The target is a Crp/Fnr family transcriptional regulator from Verrucomicrobiota.

Target sequence: MDNPGEAQGYKKEHCFSMSILSPIQTMSTVLTQHPFWKNLPSQFFPILEEHATYQDFRAKEKMFSKGQNADYFYLIIEGRVTIETPFVPGEGVISVQHVGAGEPLGWSWFFPPHKWHFTARAVEPTRCIVFDAARLRQLADADPAFGYQLAMRVGTLVTERLQATRSRLLNICEVV

Starting binder sequence: DDDEREIVREFFRALGKGNDDDGVIDLEDVLEYVRRSRKKNGDDDDDRDDVRKLIAILIRLLLDPVLA

Co-folded model of the target and the binder:
């Protein structure tokens, strides 16, 4: 209940929680290994690396809220995020999906009006690669080959989300 | 709408969420609640109106993000 872990005389290296984030790897390694970029032609990684940053979130930290401008694109490296929406204002929140390591988080940054349709919250300590969304769109506009690669991956994400929603709706229909 | 608020409130109570996370319900828990309520057979009809309204809310919530 109390006594923070430090007060415990910590024995220490072995009491180490599995919920802490791993040491940071080089951005080049993390980008080339992230499944979102699978089969991306190698010439595009230098420009991605130039615009990629790390961001860590503590457990339960809100990453963005429904209705905010979708200014960033997140790729999860480690941890887990819940996508939430209110049931009814003031009466509770529903978690509609979890996303974890190796997955992209959200697609609203790509299409107008570039506003989040969900709230995202880290369930546990989470590390992301983060891109400025406007910059990614500019890169895509300036290089149609890159734009095609990005658009296809975003389209796959949207399609996967649609199929997951369809499956959930079918489950609801079967139990009704 | 007031009916929707009351249904959601009662649903949170039924799932005991005061003991869990700060009023956050996982969609899978909602689906399990609906499934459990359906097993009571098709006899009952009035109490199933609340379940139907909950389902309507869920469908709306699930479709908005996909369609937007």

Every structure and binding effect described here is predicted by computation, not measured.

## Trial 1: position 8

What V8->M does, basically, is leave predicted binding as it was. In the template (the best design so far, here the starting one), V8 in helix 1 touches target loop residues F87 and E91. The longer methionine keeps only F87, and binder R38 and L58 lose contact with target V176 and F87, respectively, at no evident cost.

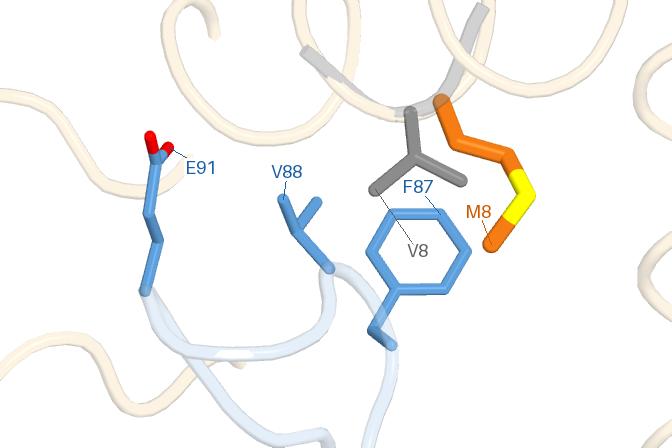
V8->M beside target F87, V88 and E91, with the old side chain gray, the new one orange and target residues blue. Here and below, any dashes link polar atoms that lie close in one sampled model; some don't hold up in repeat predictions, and the text doesn't count them.

## Trial 2: position 59

My read on I59->L is probably no real difference in predicted affinity. I59 in helix 3 rests against the target's helical L169. Leucine is similar in size and hydrophobicity, but its placement is uncertain, and the template stays.

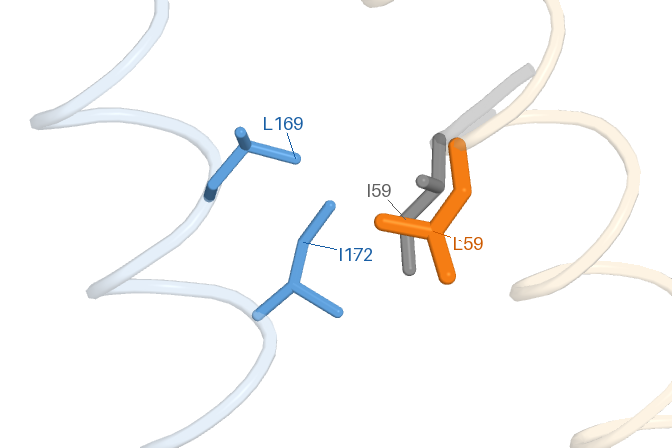
I59->L near target L169 and I172.

## Trial 3: position 12

F12->V probably leaves the binder holding the target just as tightly in the model. The helix 1 phenylalanine lies against target F87 and G92, whereas the small valine only grazes E91. Binder I25 gains contact with F87, which may compensate. The template keeps F12.

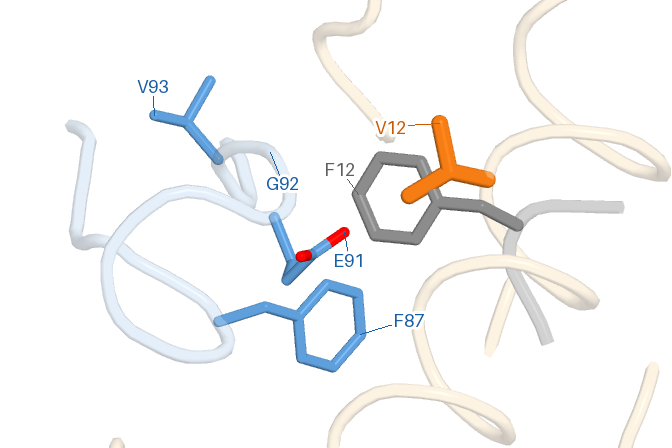
F12->V with target F87, E91, G92 and V93.

## Trial 4: position 55

Following I55->V, the binder is expected to bind about as tightly as the template, which stays. I55 in helix 3 touches the target's terminal V176. Valine is one carbon smaller, and the prediction is too uncertain to say what it touches.

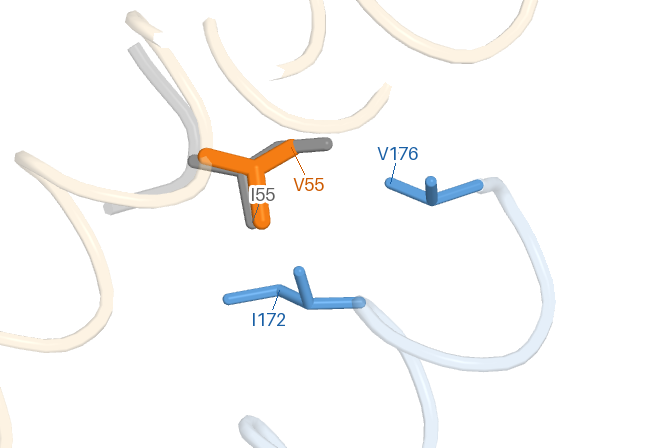
I55->V near target I172 and V176.

## Trial 5: position 35

After R35->F, the binder shows predicted affinity on a par with the template. R35 in helix 2 leans on target V175. An aromatic ring could in principle cover that valine, but no reliable arrangement emerges, and R35 remains.

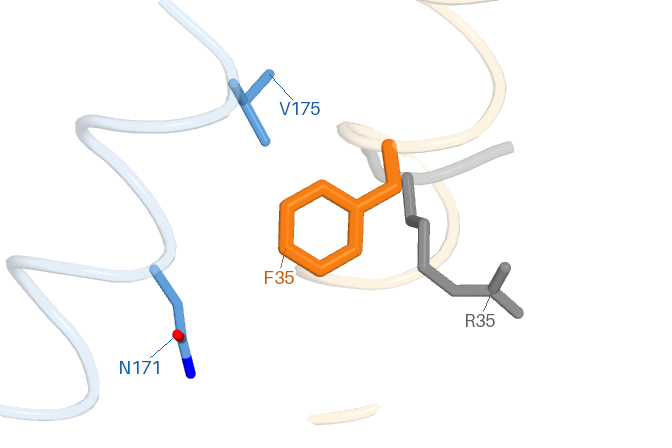
R35->F near target N171 and V175.

## Trial 6: position 67

What L67->H does is boost predicted binding. L67, at the end of helix 3, has no consistent partner, while histidine settles against target T165, perhaps because a polar ring suits that hydroxyl-bearing residue. Binder I25 also gains contact with target F87 and I94, and binder V30 with F87, so the benefit may be partly indirect. This becomes the template.

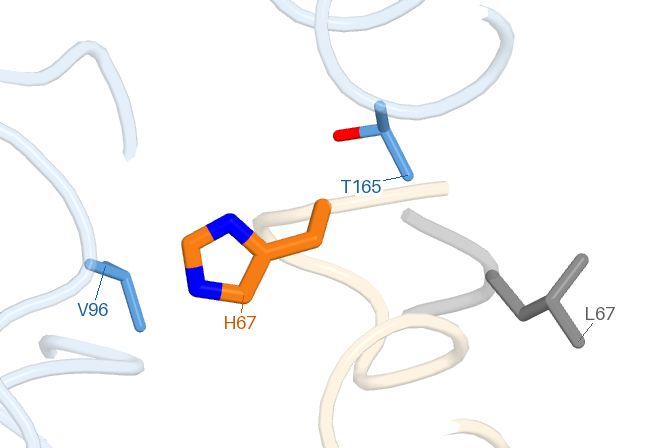
L67->H with target V96 and T165, the old binder laid onto the new pose.

## Trial 7: position 61

Here's my read on L61->I: probably a gain in predicted affinity. L61 in helix 3 meets target T85, F87 and I94, and isoleucine keeps only the two hydrophobic partners. Its branching may fit them better, though the contacts alone do not explain the gain. I61 is carried forward.

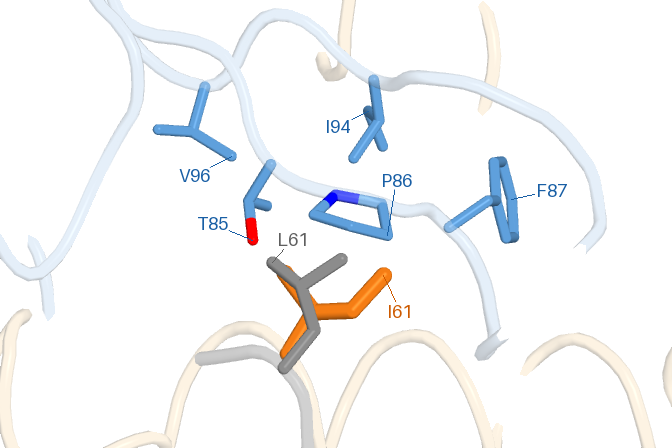
L61->I among target T85, P86, F87, I94 and V96.

## Trial 8: positions 21, 34 and 62

D21->E + V34->G + L62->Y probably leaves the binder far weaker in predicted binding. In the template, loop residue D21 has no lasting contact, V34 in helix 2 brushes target V175, and L62 in helix 3 nestles against target R168, L169 and I172. The variant has no dependable pose. Tyrosine may crowd the target helix and glycine may loosen helix 2, but this trial cannot separate them. None is kept.

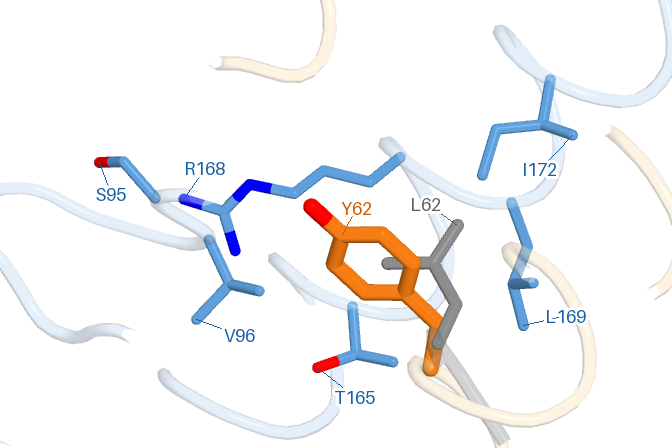
L62->Y with target V96, T165, R168, L169 and I172.

## Trial 9: position 62

Following L62->W, the binder is predicted to bind far less tightly. Leucine's fit against target R168, L169 and I172 gives way to an unresolved pose. This mutation stands alone, and together with the tyrosine variant it suggests there is no room here for a large ring. L62 stays.

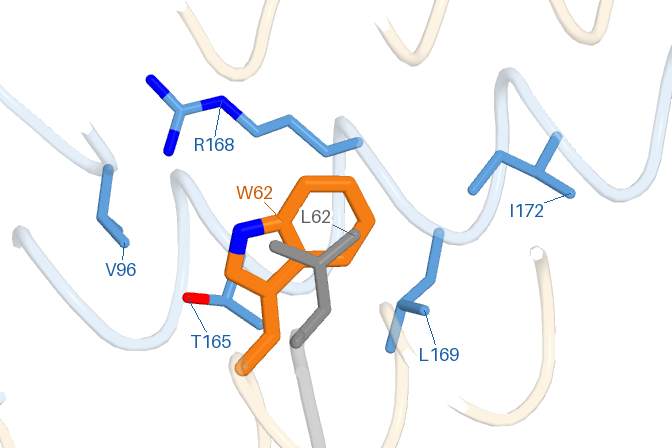
L62->W with target V96, T165, R168, L169 and I172.

## Trial 10: position 31

After L31->G, the binder shows a large predicted loss in affinity. L31 in helix 2 covers target I172, and the variant cannot be placed with confidence. Glycine removes the hydrophobic side chain and favors helices poorly, either of which could be responsible. The template is unchanged.

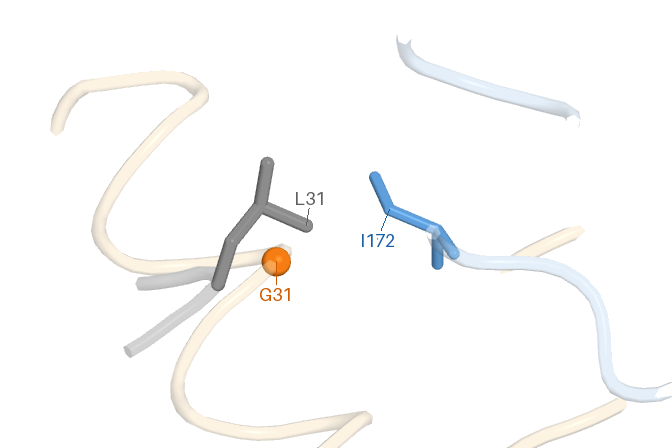
L31->G beside target I172.

## Trial 11: positions 25, 35 and 38

What I25->L + R35->E + R38->Q does is sharply reduce predicted binding. At binder loop position 25, leucine preserves the backbone hydrogen bonds to target strand residues V93 and S95 but loses isoleucine's packing against F87 and I94. In helix 2, E35 skims target V175, where R35 has no stable contact in this template. Q38 still touches V175 but lacks arginine's hydrogen bond to its backbone.

Binder V30 picks up target I94, yet the set is dropped. Both the lost packing and the lost hydrogen bond are plausible causes.

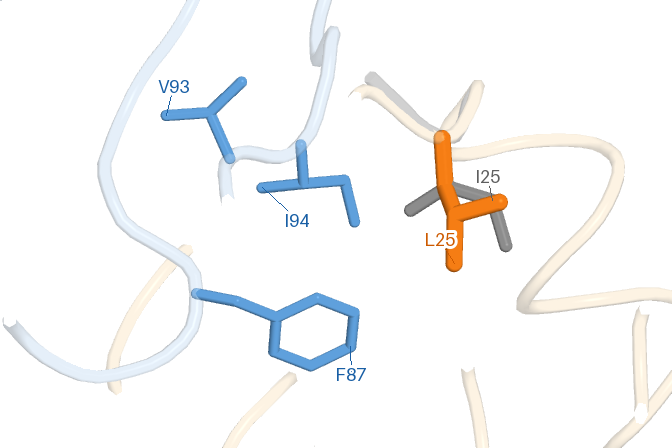
I25->L with target F87, V93 and I94.

## Trial 12: position 31

My read on L31->I is probably no real change in predicted affinity. Isoleucine keeps target I172 and adds R168. Binder L58, I59 and L62 gain contacts along the same target helix, while binder D64 loses its salt bridge to target K66. Unlike glycine, a similarly sized hydrophobic residue seems acceptable, but L31 remains.

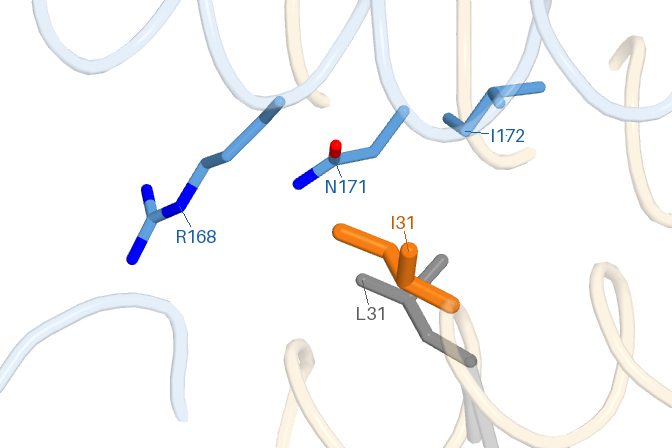
L31->I with target R168, N171 and I172.

## Trial 13: positions 12, 28 and 65

F12->Y + E28->D + P65->S probably leaves the binder holding the target more tightly in the model. Y12 retains contact with target F87 and G92 and adds a hydrogen bond to the V93 backbone. D28 in helix 2 preserves the salt bridge to target R168. S65 in helix 3 hydrogen-bonds to target T165, where proline has no regular partner.

Elsewhere, binder E4 gains target V88, while binder L63 loses target L169 and D64 loses its bridge to target K66. The new hydrogen bonds may explain the gain, but no mutation is isolated. All three enter the template.

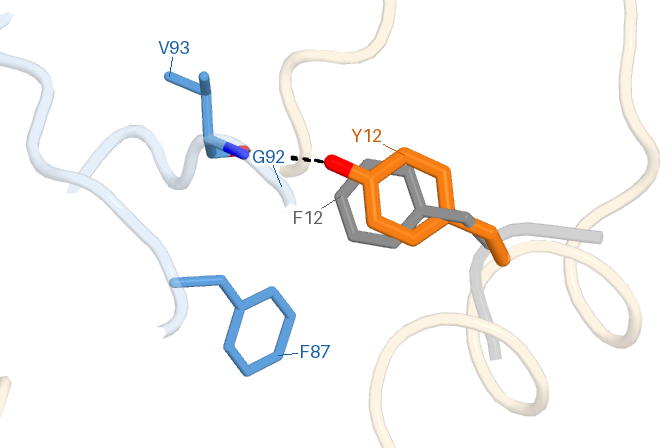
F12->Y with target F87, G92 and V93.

## Trial 14: position 11

Following F11->V, the binder is expected to bind more tightly. F11 in helix 1 presses against target F87, which valine scarcely reaches. Less contact does not itself explain a gain, though a smaller residue may ease crowding around that ring. V11 is adopted.

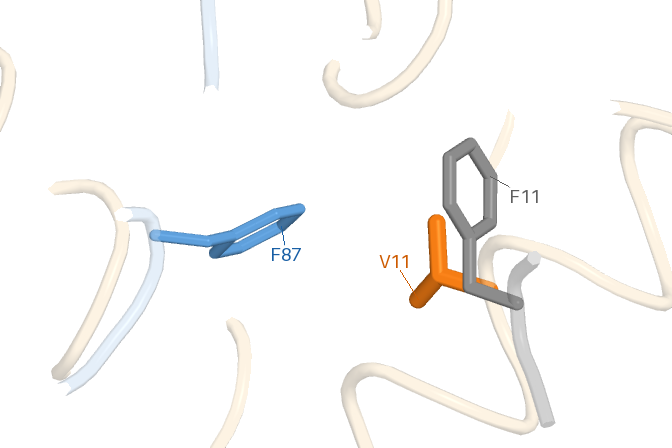
F11->V beside target F87.

## Trial 15: position 8

After V8->M, the binder shows a predicted loss in affinity relative to the template. V8 now touches target F87, V88 and E91, and methionine again keeps only F87. Binder E4 loses target V88, and binder R5 loses G90 and E91. Gains elsewhere, including the salt bridge from binder D64 to target K66, do not make up the difference.

The mutation is neutral in trial 1, so its cost likely depends on how closely helix 1 now sits against this loop. V8 stays.

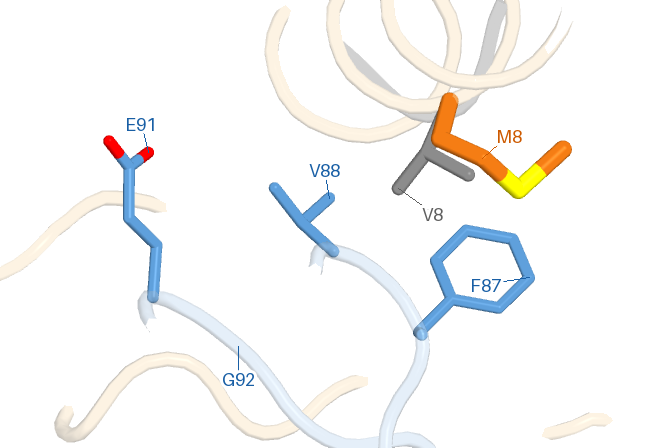
V8->M with target F87, V88, E91 and G92.

## Trial 16: position 31

What L31->I does, basically, is leave predicted binding where it is. Both side chains now meet target R168 and I172, and binder L58 gains I172. The two isomers again look interchangeable, and the template keeps leucine.

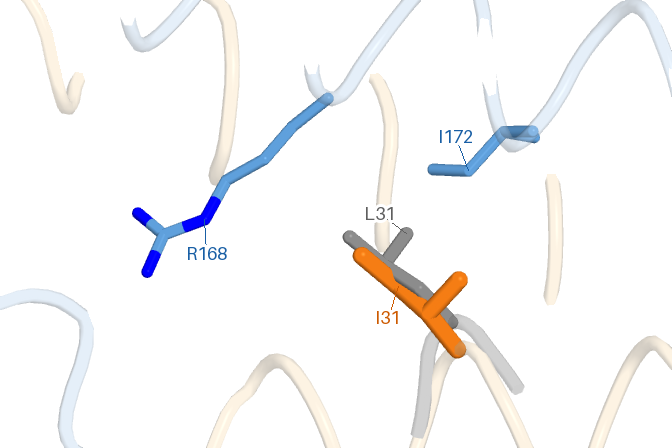
L31->I with target R168 and I172.

## Trial 17: positions 8, 15 and 17

Here's my read on V8->M + L15->V + K17->E: probably a loss in predicted affinity. Binder positions 15, in helix 1, and 17, in the following loop, hold no persistent target contact before or after. M8 gives up target V88 and E91, and binder E4 and R5 lose their loop packing, although R5 gains a salt bridge to E91. The resemblance to trial 15 points to methionine, and the set is not kept.

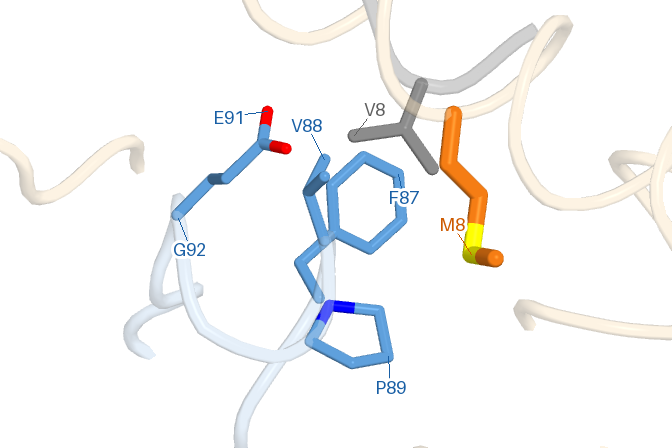
V8->M with target F87, V88, P89, E91 and G92.

## Trial 18: positions 8, 17 and 35

V8->M + K17->E + R35->A probably leaves the binder less tightly bound in the model. E17 stays clear of the target, and the short A35 makes only glancing contact with target V175, which R35 lies against. Binder R38 and I55 gain target V176, but the same loop packing disappears at binder positions 4, 5 and 8. Methionine is again the likeliest cause, and the template stands.

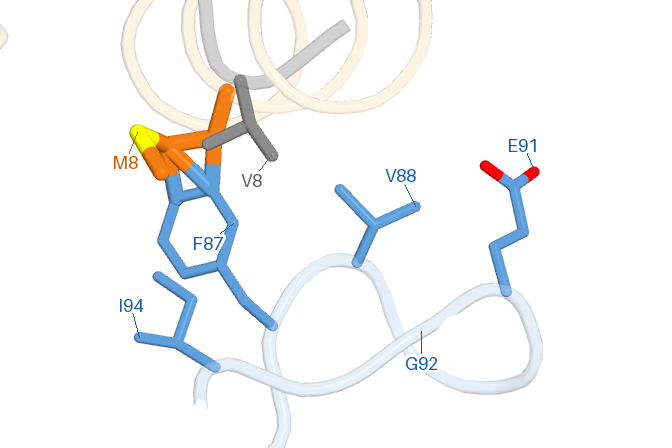
V8->M with target F87, V88, E91, G92 and I94.

## What the predictions favor

The best design comes from trial 14 and carries F11->V + F12->Y + E28->D + L61->I + P65->S + L67->H. Its predicted binding is far better than the starting design's, and its interface is modelled with confidence.

Final binder sequence: DDDEREIVREVYRALGKGNDDDGVIDLDDVLEYVRRSRKKNGDDDDDRDDVRKLIAILIRILLDSVHA

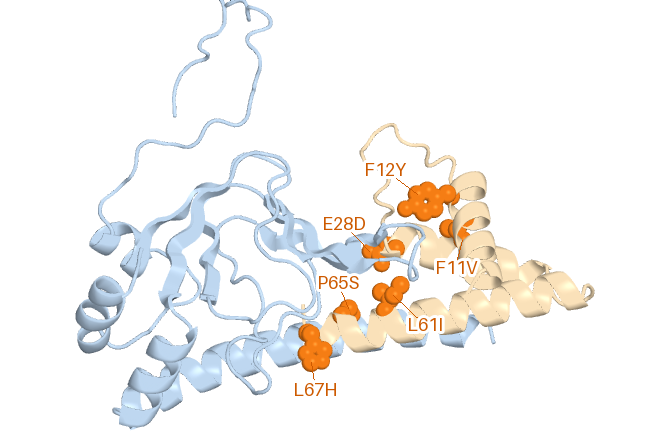
The final complex, with the target pale blue, the binder pale orange and side chains that differ from the start as orange spheres.

The predictions favor surrounding target F87 with aliphatic side chains, supplied by binder V8, I25, V30, L54, I57, L58 and I61. Isoleucine does better than leucine at 61, and valine better than phenylalanine at 11. Binder I25 and L27 pair through their backbones with the target strand at V93 and S95, while binder R9 forms a salt bridge with target E91.

Along the target helix at R168, L169 and I172, the models favor medium-sized hydrophobic residues: leucine at binder position 62, and leucine or isoleucine at 31. Polar partners complete the interface, with binder D28 at target R168, S65 at T165 and Y12 at the V93 backbone, though these three are tested only together. Histidine is favored at 67, where it ends up against target W107 and H117.

The changes to avoid are large aromatics at binder position 62, glycine at 31 and, in the refined interface, methionine at 8. I25 and R38 are safest retained, since the variant replacing both along with R35 is predicted to bind far less tightly.